# Mutating a nanobody against acyl carrier protein

The target was acyl carrier protein from Mycoplasmatota.

Target sequence: MEILSVINNIAKKKKMAVTINDSNINKSYKELGIDSLDLFDIIVELESEFNIEFSDEKLMKIKTINDLILYIKELKK

Starting nanobody, numbered sequentially rather than by an antibody scheme: QVQLVESGGGLVQPGGSLRLSCAASGIEGTTPLNGWYRQAPGKQRELVARSLNRVLIEYADSVKGRFTISRDNDKSTVYLQMNSLKPEDTAVYYCNIRFRYRKSRRVYESWGQGTQVTVSS

The two are predicted to dock like this:
């Protein structure tokens, strides 16, 4: 399953007012209207879906959904 | 078990400052969502500040520029620095944490007992 598709399904399930696509994938969370509760929910669901644990240190460096996707790909090897 | 221990409340004059602390124990292997909420008499509890490990930080409009949420590098204590305090900031302040135990699929939420902040002449 494509990582972006999973993120958009999570956003839809949580009734977030955002859909991520090529035009906004590199926008900041604030520009996307993703608040801290939304991002927390996305992170928790992604950890469960991909059976991974995000490092707090690396999460602090991730500023966009694209950065998040790249980090997931790195953790999955 | 997660325990939240709040401190730092009290009585202060308008324009004064207070620093609230929330010490968390029993959390490991997660990226918690830390928050400060407040409840004034006769009102609903409202969000004051919320932080996801410095990735994304949010403030209520009424406190922007005056309050700052922060956390120790070891992640054990969350602070709320309150400057330029006003009588309308008078409330019981609660710290809140949402978290997931390592390897659990379930999200848990925990609240502190609350600490009174009173801003009065």
């Amino acid at each position: 399953m494509e990582i972006l598709s999973v993120i958009n399904n999570i956003a839809k399930k949580k009734k977030m007012a955002v859909t991520i696509n090529d035009s906004n994938i590199n926008k900041s969370y604030k520009e996307l209207g993703i608040d801290s509760l939304d991002l927390f929910d996305i992170i928790v669901e992604l950890e469960s879906e991909f059976n991974i644990e995000f490092s707090d240190e690396k999460l602090m460096k991730i500023k966009t959904i694209n950065d998040l996707i790249l980090y997931i790909k790195e953790l999955k090897k | 078990q997660v325990q939240l221990v709040e401190s730092g409340g009290g009585l202060v004059q308008p324009g004064g400052s207070l620093r609230l602390s929330c010490a968390a124990s029993g959390i490991e292997g997660t990226t918690p969502l830390n928050g400060w909420y407040r409840q004034a008499p006769g009102k609903q509890r409202e969000l004051v500040a919320r932080s996801l490990n410095r990735v994304l930080i949010e403030y209520a409009d009424s406190v922007k520029g005056r309050f700052t949420i922060s956390r120790d590098n070891d992640k054990s204590t969350v602070y709320l620095q309150m400057n330029s305090l006003k009588p309308e900031d008078t409330a019981v302040y609660y710290c809140n944490i949402r978290f997931r135990y390592r390897k659990s699929r379930r999200v848990y939420e925990s609240w502190g007992q609350g600490t009174q902040v009173t801003v009065s002449s």

Every structure and every verdict on binding here came from computation, not from experiment.

## CDR1 and its neighbours around the target's Phe40

The first design, G29F+T30N, changed the binder's CDR1, where Gly29 grazed the target's Glu53 and Thr30 had no consistent partner. The pair was predicted to be neutral, and the starting sequence remained the baseline, the best design so far on which each new one was built. Asn30 hydrogen-bonded to Glu53, while Phe29 only brushed the target's Asp56. These contacts probably offered little over hydrogen bonds to water.

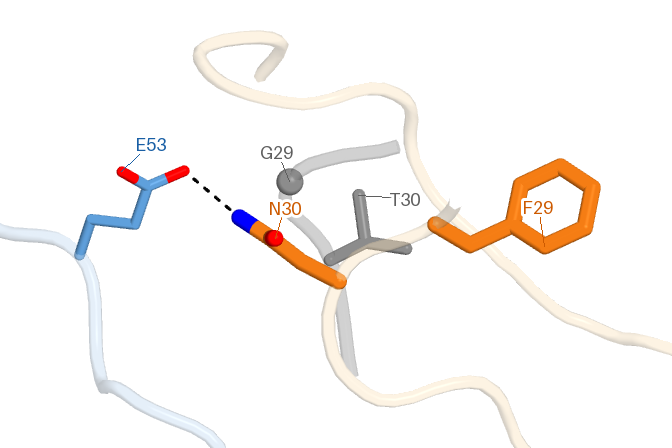
G29F+T30N beside the target's Glu53, with old side chains in gray, new ones in orange and target residues in blue. Throughout, dashed lines are the polar contacts of just the one model drawn; the text goes by what most predictions agree on, which may be fewer bonds.

L33Y+F99Y replaced the binder's Leu33, which lay against the target's Ser36, Leu37 and Phe40, and its CDR3 residue Phe99, which just reached Phe40. Predicted binding was weaker. The complex could not be modelled reliably, so it was only an inference that tyrosine was too bulky for the leucine's place on the helix.

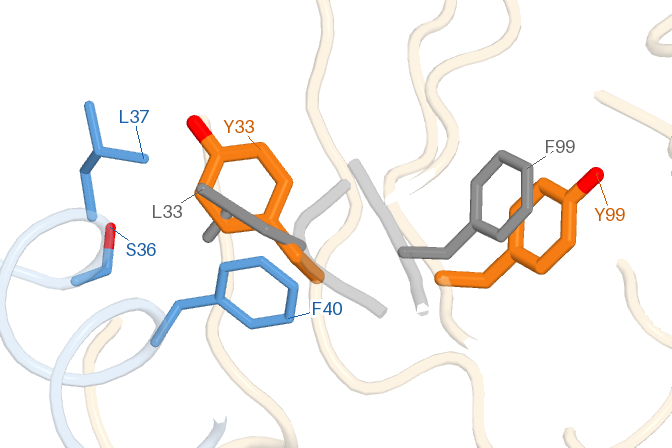
L33Y+F99Y with the target's Ser36, Leu37 and Phe40.

In L56Q+V107Y, the mutations fell on Leu56 in CDR2, which rested on the target's Asp35 and Ser36, and Val107 in CDR3, which met its Phe40 and Val44. Predicted affinity fell sharply, and no dependable binding mode emerged. Either added polarity at position 56 or added bulk at 107 could have been responsible.

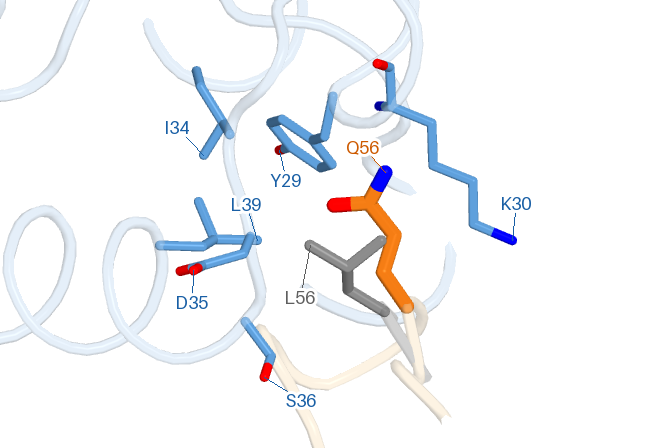
L56Q superimposed on the baseline pose, near the target's Tyr29, Asp35, Ser36 and Leu39.

L33Y+R54S again put tyrosine in place of the leucine on the target's Phe40 helix, this time also changing Arg54, a CDR2 residue at the fringe of the target's Met60. The design was predicted to impair binding, and its placement was uncertain. Two similar results with different partners cast suspicion on Tyr33, without isolating it.

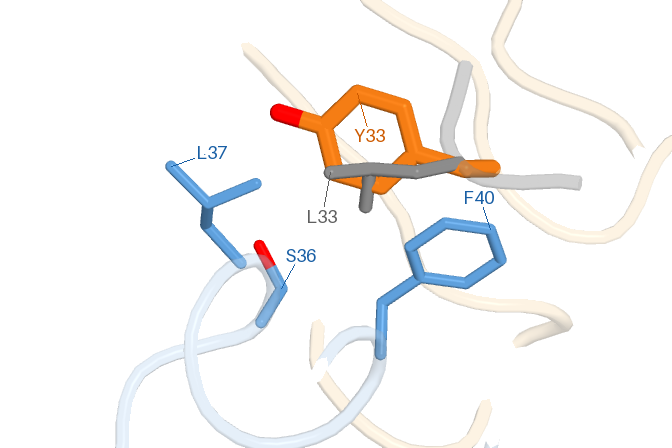
L33Y alongside the target's Ser36, Leu37 and Phe40.

L56T+R100E altered the binder's contact with the target's Asp35 and Ser36 and reversed the charge of Arg100, a CDR3 residue salt-bridged to the target's Glu47. Predicted binding was much weaker. There was no trustworthy structure to inspect, but a glutamate facing Glu47 would plausibly have turned attraction into repulsion.

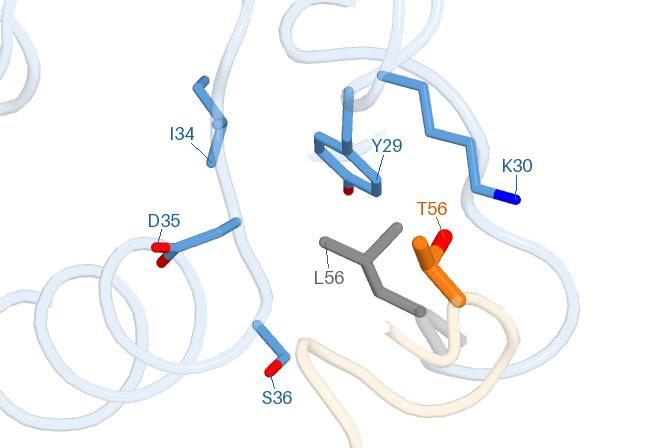
L56T overlaid on the baseline pose, with the target's Tyr29, Ile34, Asp35 and Ser36.

T31K+L52F changed Thr31 in CDR1, which hydrogen-bonded to the target's Asp56 and touched its Leu59, and Leu52 in CDR2, which sat on its Leu39 and Phe40. The pair was predicted to boost binding and became the baseline.

Lys31 formed a salt bridge with the target's Glu47, hydrogen-bonded to the backbone of its Phe54, and lay along Phe54 and Leu59. Phe52 kept the leucine's partners and added the target's Ser36 and Ile43, although the binder's Val55 lost touch with Leu59. Either mutation might have supplied the gain: lysine carries a charge on a long, greasy stem, which suits a mixed acidic and apolar surface, and a phenyl ring can cover more of a hydrophobic helix face.

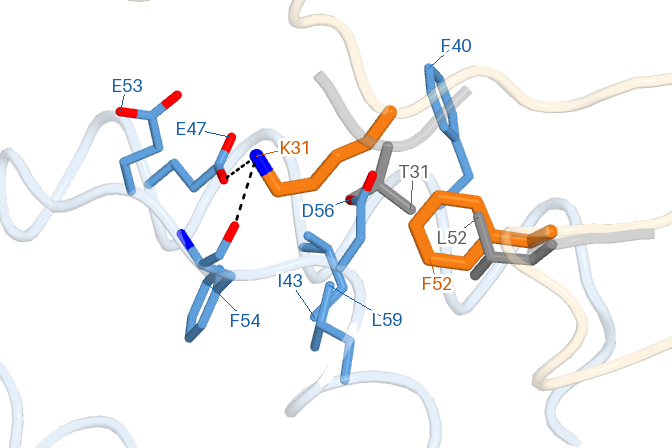
T31K+L52F among the target's Phe40, Ile43, Glu47, Phe54, Asp56 and Leu59.

## CDR2, CDR3 and the acidic rim

G29L+E58Y replaced the binder's Gly29, still skimming the target's Glu53, and Glu58 in CDR2, which lay against the target's Asp35 and hydrogen-bonded to both the backbone and side chain of its Ser36. Predicted affinity fell. Neither new residue held a lasting contact. Since Gly29 had contributed little, the loss of the carboxylate's bonds to Ser36 seemed the likelier cause.

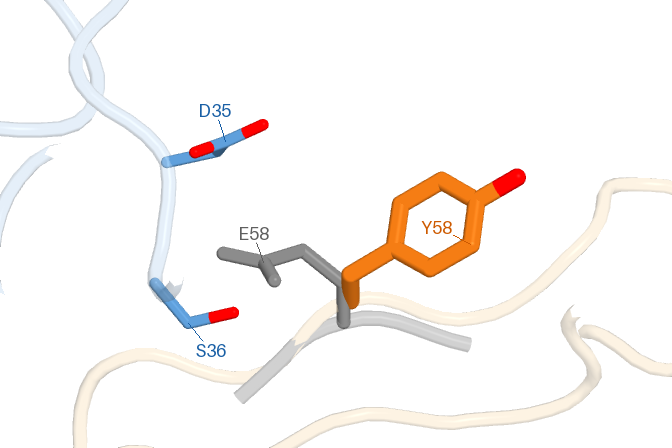
E58Y with the target's Asp35 and Ser36.

N53G+R102Y removed the side chain of the binder's Asn53, hydrogen-bonded to the backbone of the target's Asp56, and replaced Arg102 in CDR3, salt-bridged to the target's Glu53. Predicted binding was essentially unchanged, and the baseline stood. Gly53 had no stable partner, while Tyr102 still leaned on Glu53. Neither polar interaction appeared essential, perhaps because water could readily substitute for them.

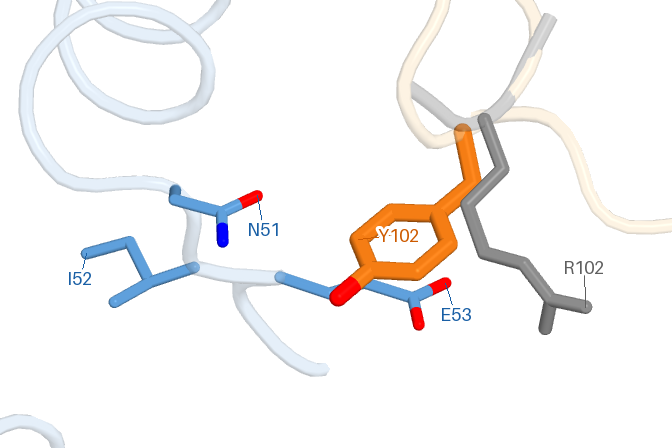
R102Y near the target's Asn51, Ile52 and Glu53.

L56V+R100L shortened the binder's Leu56, by then touching the target's Tyr29, Asp35, Ser36 and Leu39, and took the charge from Arg100, which lay on the target's Val44 and paired with its Glu47. The design was predicted to diminish binding greatly. The nanobody shifted, leaving Leu100 on Val44 but Val56 without a steady contact, and the binder's Arg50 lost its salt bridge to Asp35. Losing the link to Glu47 may have loosened the whole arrangement.

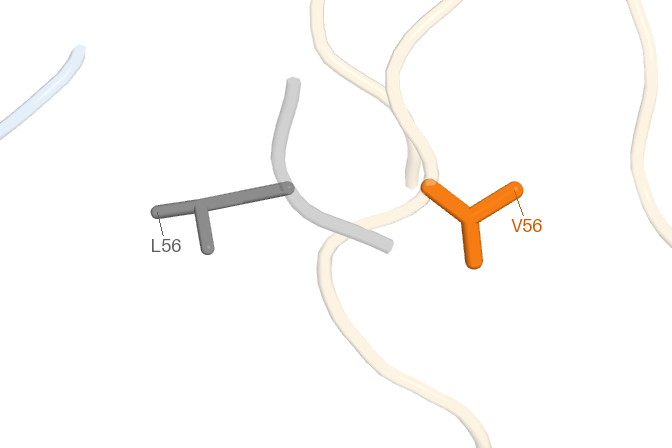
L56V with the earlier binder superimposed on the new pose and no target residue near enough to draw.

R54K+R98N exchanged two binder arginines: Arg54, resting on the target's Met60, and Arg98 in CDR3, lying across its Leu37 and Phe40. The pair was predicted to be deleterious. Lys54 scarcely reached Met60, and Asn98 retained Phe40 but not Leu37. Arginine's long side chain can serve as packing surface, and asparagine was probably too short to do the same job.

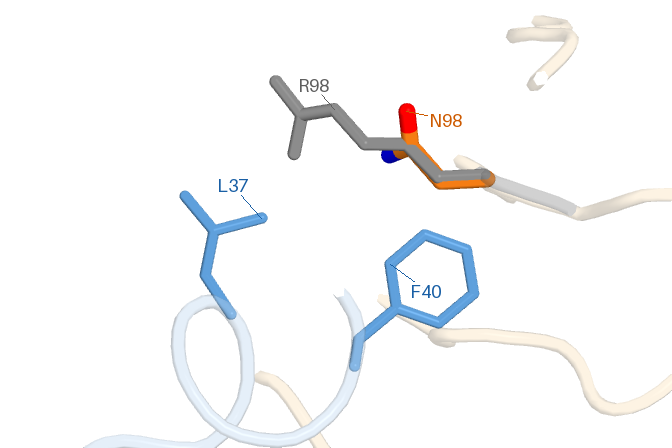
R98N beside the target's Leu37 and Phe40.

R54D+L56V put an acid in place of the binder's arginine on the target's Met60, and revisited valine for the leucine on the target's Tyr29, Asp35, Ser36 and Leu39. Predicted affinity rose, and both mutations were carried forward.

Val56 kept those partners except Leu39, and Asp54 hardly met Met60, so the local contacts did not explain the gain. A new salt bridge between the binder's Arg71 and the target's Asp56 may have helped. Because L56V was accommodated here, R100L became the stronger suspect in the earlier L56V design.

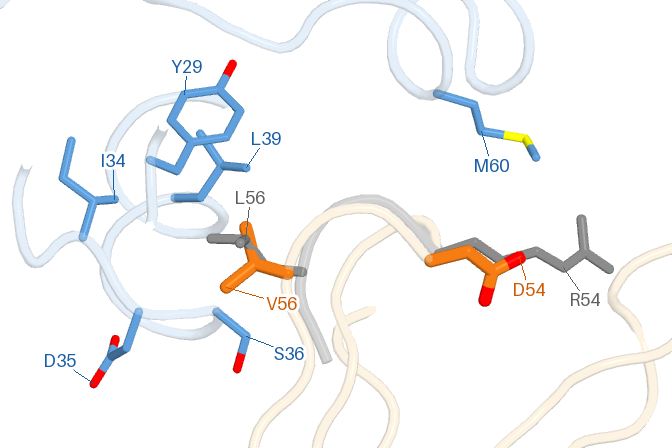
R54D+L56V with the target's Tyr29, Asp35, Ser36, Leu39 and Met60.

## The target's helix face and its start at Asp35 and Ser36

F52M+V55T changed the binder's Phe52, spread over the target's Ser36, Leu39, Phe40 and Ile43, and Val55, which contacted the target's Tyr29 and Met60. Predicted binding was far weaker, with no convincing model of the complex. Trading a rigid ring for a flexible chain, and a methyl group for a hydroxyl, could each have eroded the hydrophobic contact.

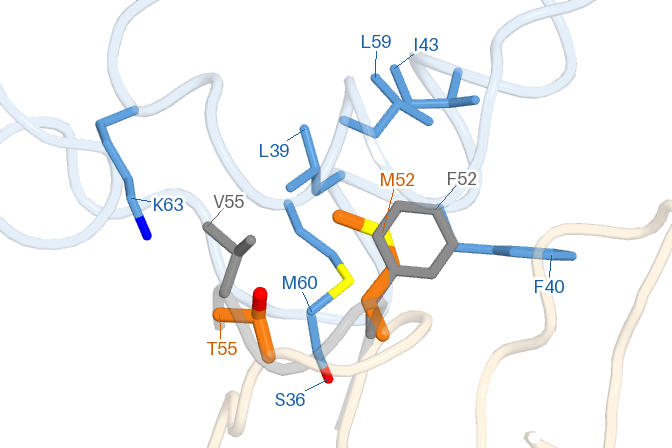
F52M+V55T placed on the baseline pose, with the target's Leu39, Phe40, Ile43 and Met60.

L33M+R50K made two conservative substitutions in the binder. Leu33 sat on the target's Ser36, Leu37 and Phe40, while Arg50 paired with its Asp35 and hydrogen-bonded to Ser36. The design was predicted to impair binding severely and could not be placed with confidence. Lysine may have been unable to bridge both residues as a guanidinium group did, or methionine may have fitted less snugly than leucine.

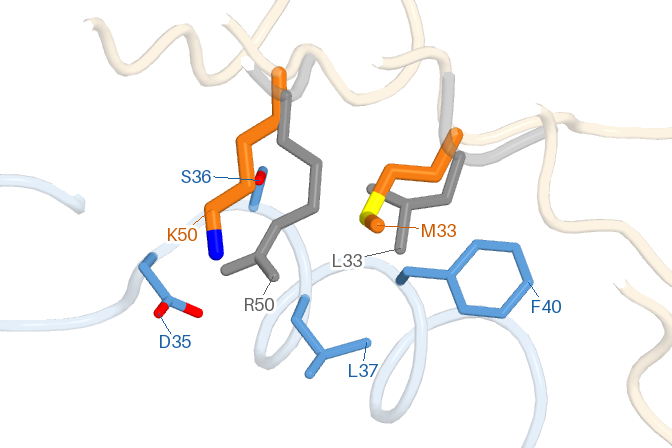
L33M+R50K by the target's Asp35, Ser36, Leu37 and Phe40.

E58N+F99Y replaced the binder's Glu58, bonded to the target's Ser36 but close to the like-charged Asp35, and added a hydroxyl to Phe99 at the edge of the target's Phe40. Predicted affinity dropped steeply, leaving no reliable structure. Any relief of repulsion was apparently outweighed, perhaps because an amide accepts hydrogen bonds less strongly than a carboxylate. Tyr99 could also have contributed.

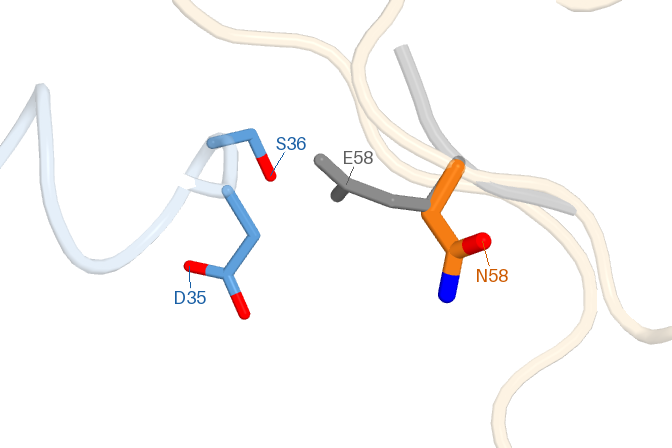
E58N superimposed on the baseline pose beside the target's Asp35 and Ser36.

F52Y+E58H added a hydroxyl to the binder's ring on the target's Ser36, Leu39, Phe40 and Ile43, and put histidine in place of the glutamate holding Ser36. The pair was predicted to be strongly deleterious. The nanobody moved: Tyr52 met the target's Phe40 and Leu59, His58 found no regular partner, and the binder's Lys31 traded the target's Glu47 for Asp56. A hydroxyl that was costly to bury, the missing bonds to Ser36, or both could have driven the shift.

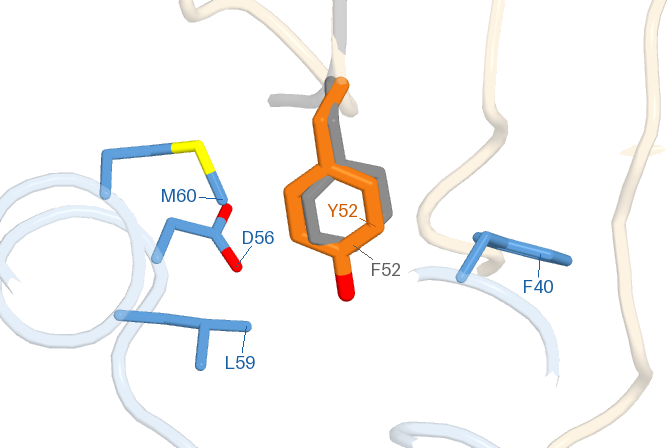
F52Y with the earlier binder overlaid on the new pose, near the target's Phe40, Asp56, Leu59 and Met60.

F99Q+R102N placed amides in CDR3 at Phe99, only marginally in contact with the target's Phe40, and Arg102, paired with its Glu53. The design was predicted to be neutral and was not kept. Gln99 remained marginal, and Asn102 hydrogen-bonded to Glu53. This suggested that position 99 did not need a ring, and again that the charge at 102 was dispensable.

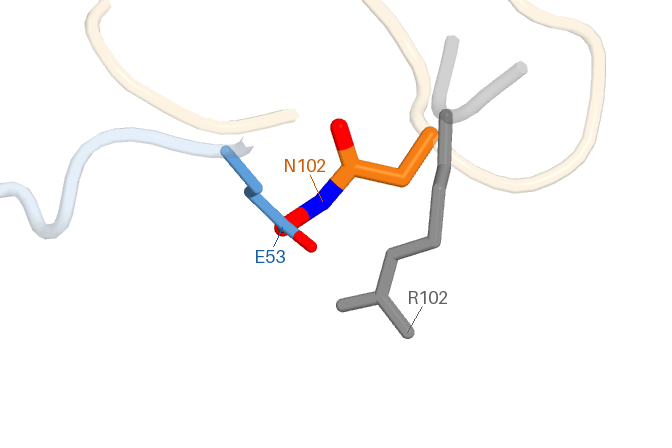
R102N next to the target's Glu53.

L33V+F52Y changed two binder residues that shared the target's Ser36 and Phe40, with Leu33 also touching Leu37, and Phe52 touching Leu39 and Ile43. Predicted binding weakened greatly, and the binding mode was unresolved. Valine may have fallen short of the helix, while tyrosine again brought a polar group to a largely apolar patch.

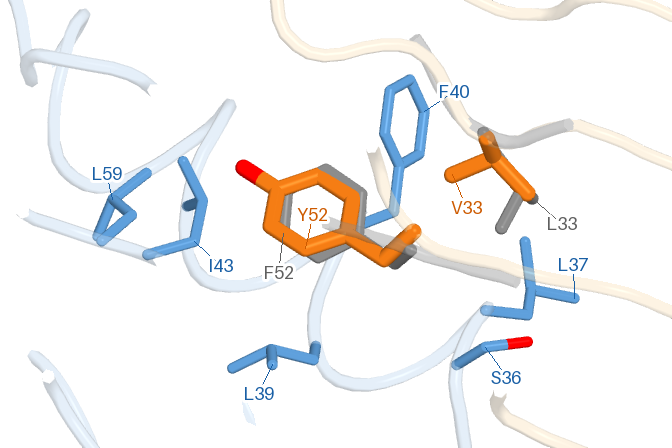
L33V+F52Y laid over the baseline pose, with the target's Ser36, Leu37, Leu39, Phe40 and Ile43.

N53I+E58D replaced the binder's Asn53, which now lay on the target's Leu59 and Met60 and hydrogen-bonded to the Leu59 backbone, and shortened Glu58 beside the target's Asp35 and Ser36. The design was predicted to improve binding and became the baseline.

Ile53 gave up the hydrogen bond but kept both hydrophobic neighbours, which plausibly suited it better than they had suited an amide. Asp58 preserved the bonds to Ser36 despite remaining near Asp35, consistent with the preference of carboxylates for free backbone NH groups at the start of a helix. Elsewhere, the binder's Lys31 gained a salt bridge and a backbone hydrogen bond to the target's Asp56, Arg71 lost its bridge to that residue, and Val56 reached the target's Leu39. The credit could not be divided between the mutations.

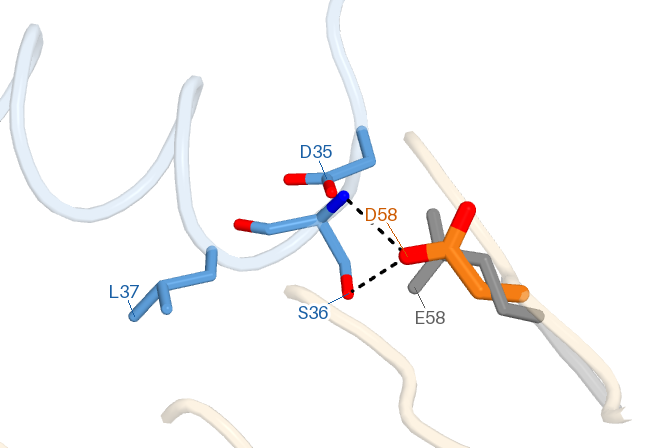
E58D with the target's Asp35, Ser36 and Leu37.

L33I+V107F moved the branch point of the binder's leucine on the target's Ser36, Leu37 and Phe40, and enlarged its valine on the target's Phe40 and Val44. Predicted affinity fell a long way. Ile33 lost Ser36, Phe107 made no persistent contact, and the binder's Ile53 came away from the target's Met60. Shape seemed to matter here, since keeping both side chains hydrophobic was not enough.

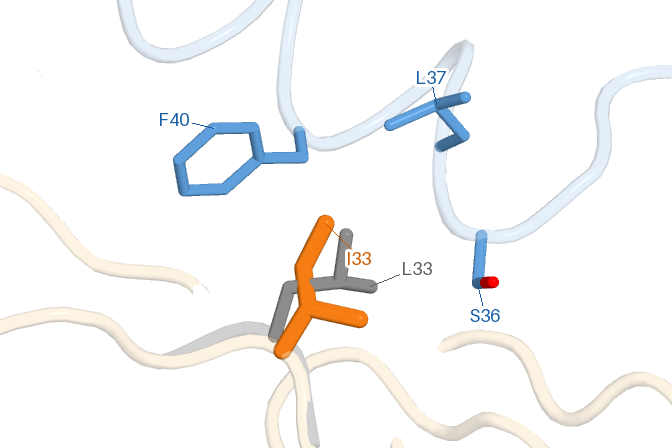
L33I against the target's Ser36, Leu37 and Phe40.

## The interface as a whole

The best design carried T31K+L52F+N53I+R54D+L56V+E58D. Its predicted binding was far stronger than that of the starting nanobody, and its interface was modelled with confidence.

Final sequence: QVQLVESGGGLVQPGGSLRLSCAASGIEGTKPLNGWYRQAPGKQRELVARSFIDVVIDYADSVKGRFTISRDNDKSTVYLQMNSLKPEDTAVYYCNIRFRYRKSRRVYESWGQGTQVTVSS

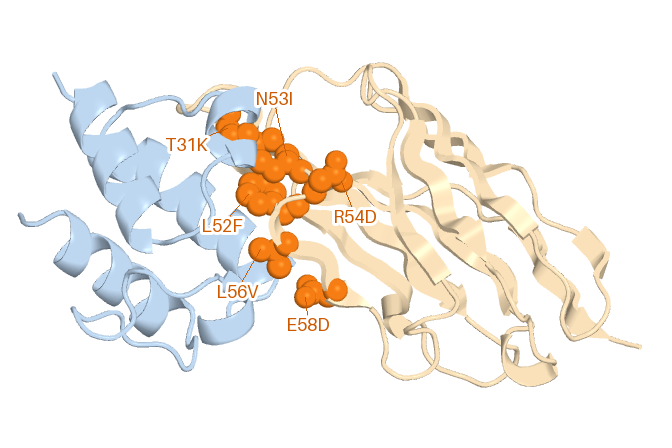
The whole final complex, with the target in pale blue, the binder in pale orange and side chains that differ from the start as orange spheres.

The predictions favored closely fitted hydrophobic cover for the target's helix around Phe40: leucine at binder position 33, phenylalanine at 52, a compact valine at 107 and the long side chain of Arg98. Beside these, the binder's aliphatic Ile53, Val55 and Val56 covered the target's Tyr29, Leu39, Leu59 and Met60.

Around that core, they favored long basic side chains at particular sites, with the binder's Lys31 reaching the target's Glu47 and Asp56, Arg50 reaching Asp35, and Arg100 reaching Glu47. Yet even against this acidic target they favored a carboxylate at binder position 58, bonded to the target's Ser36. Positive charge appeared unnecessary at binder positions 54 and 102.

The changes to avoid in the binder, by these predictions, were reshaping Leu33, tyrosine or methionine at 52, aromatic residues at 107, polar residues at 55 or 56, loss of the acid at 58, and replacement of Arg50, Arg98 or Arg100. Because every mutation was tested with a partner, these preferences remained inferences, best supported at positions 33 and 58, where several different substitutions pointed the same way.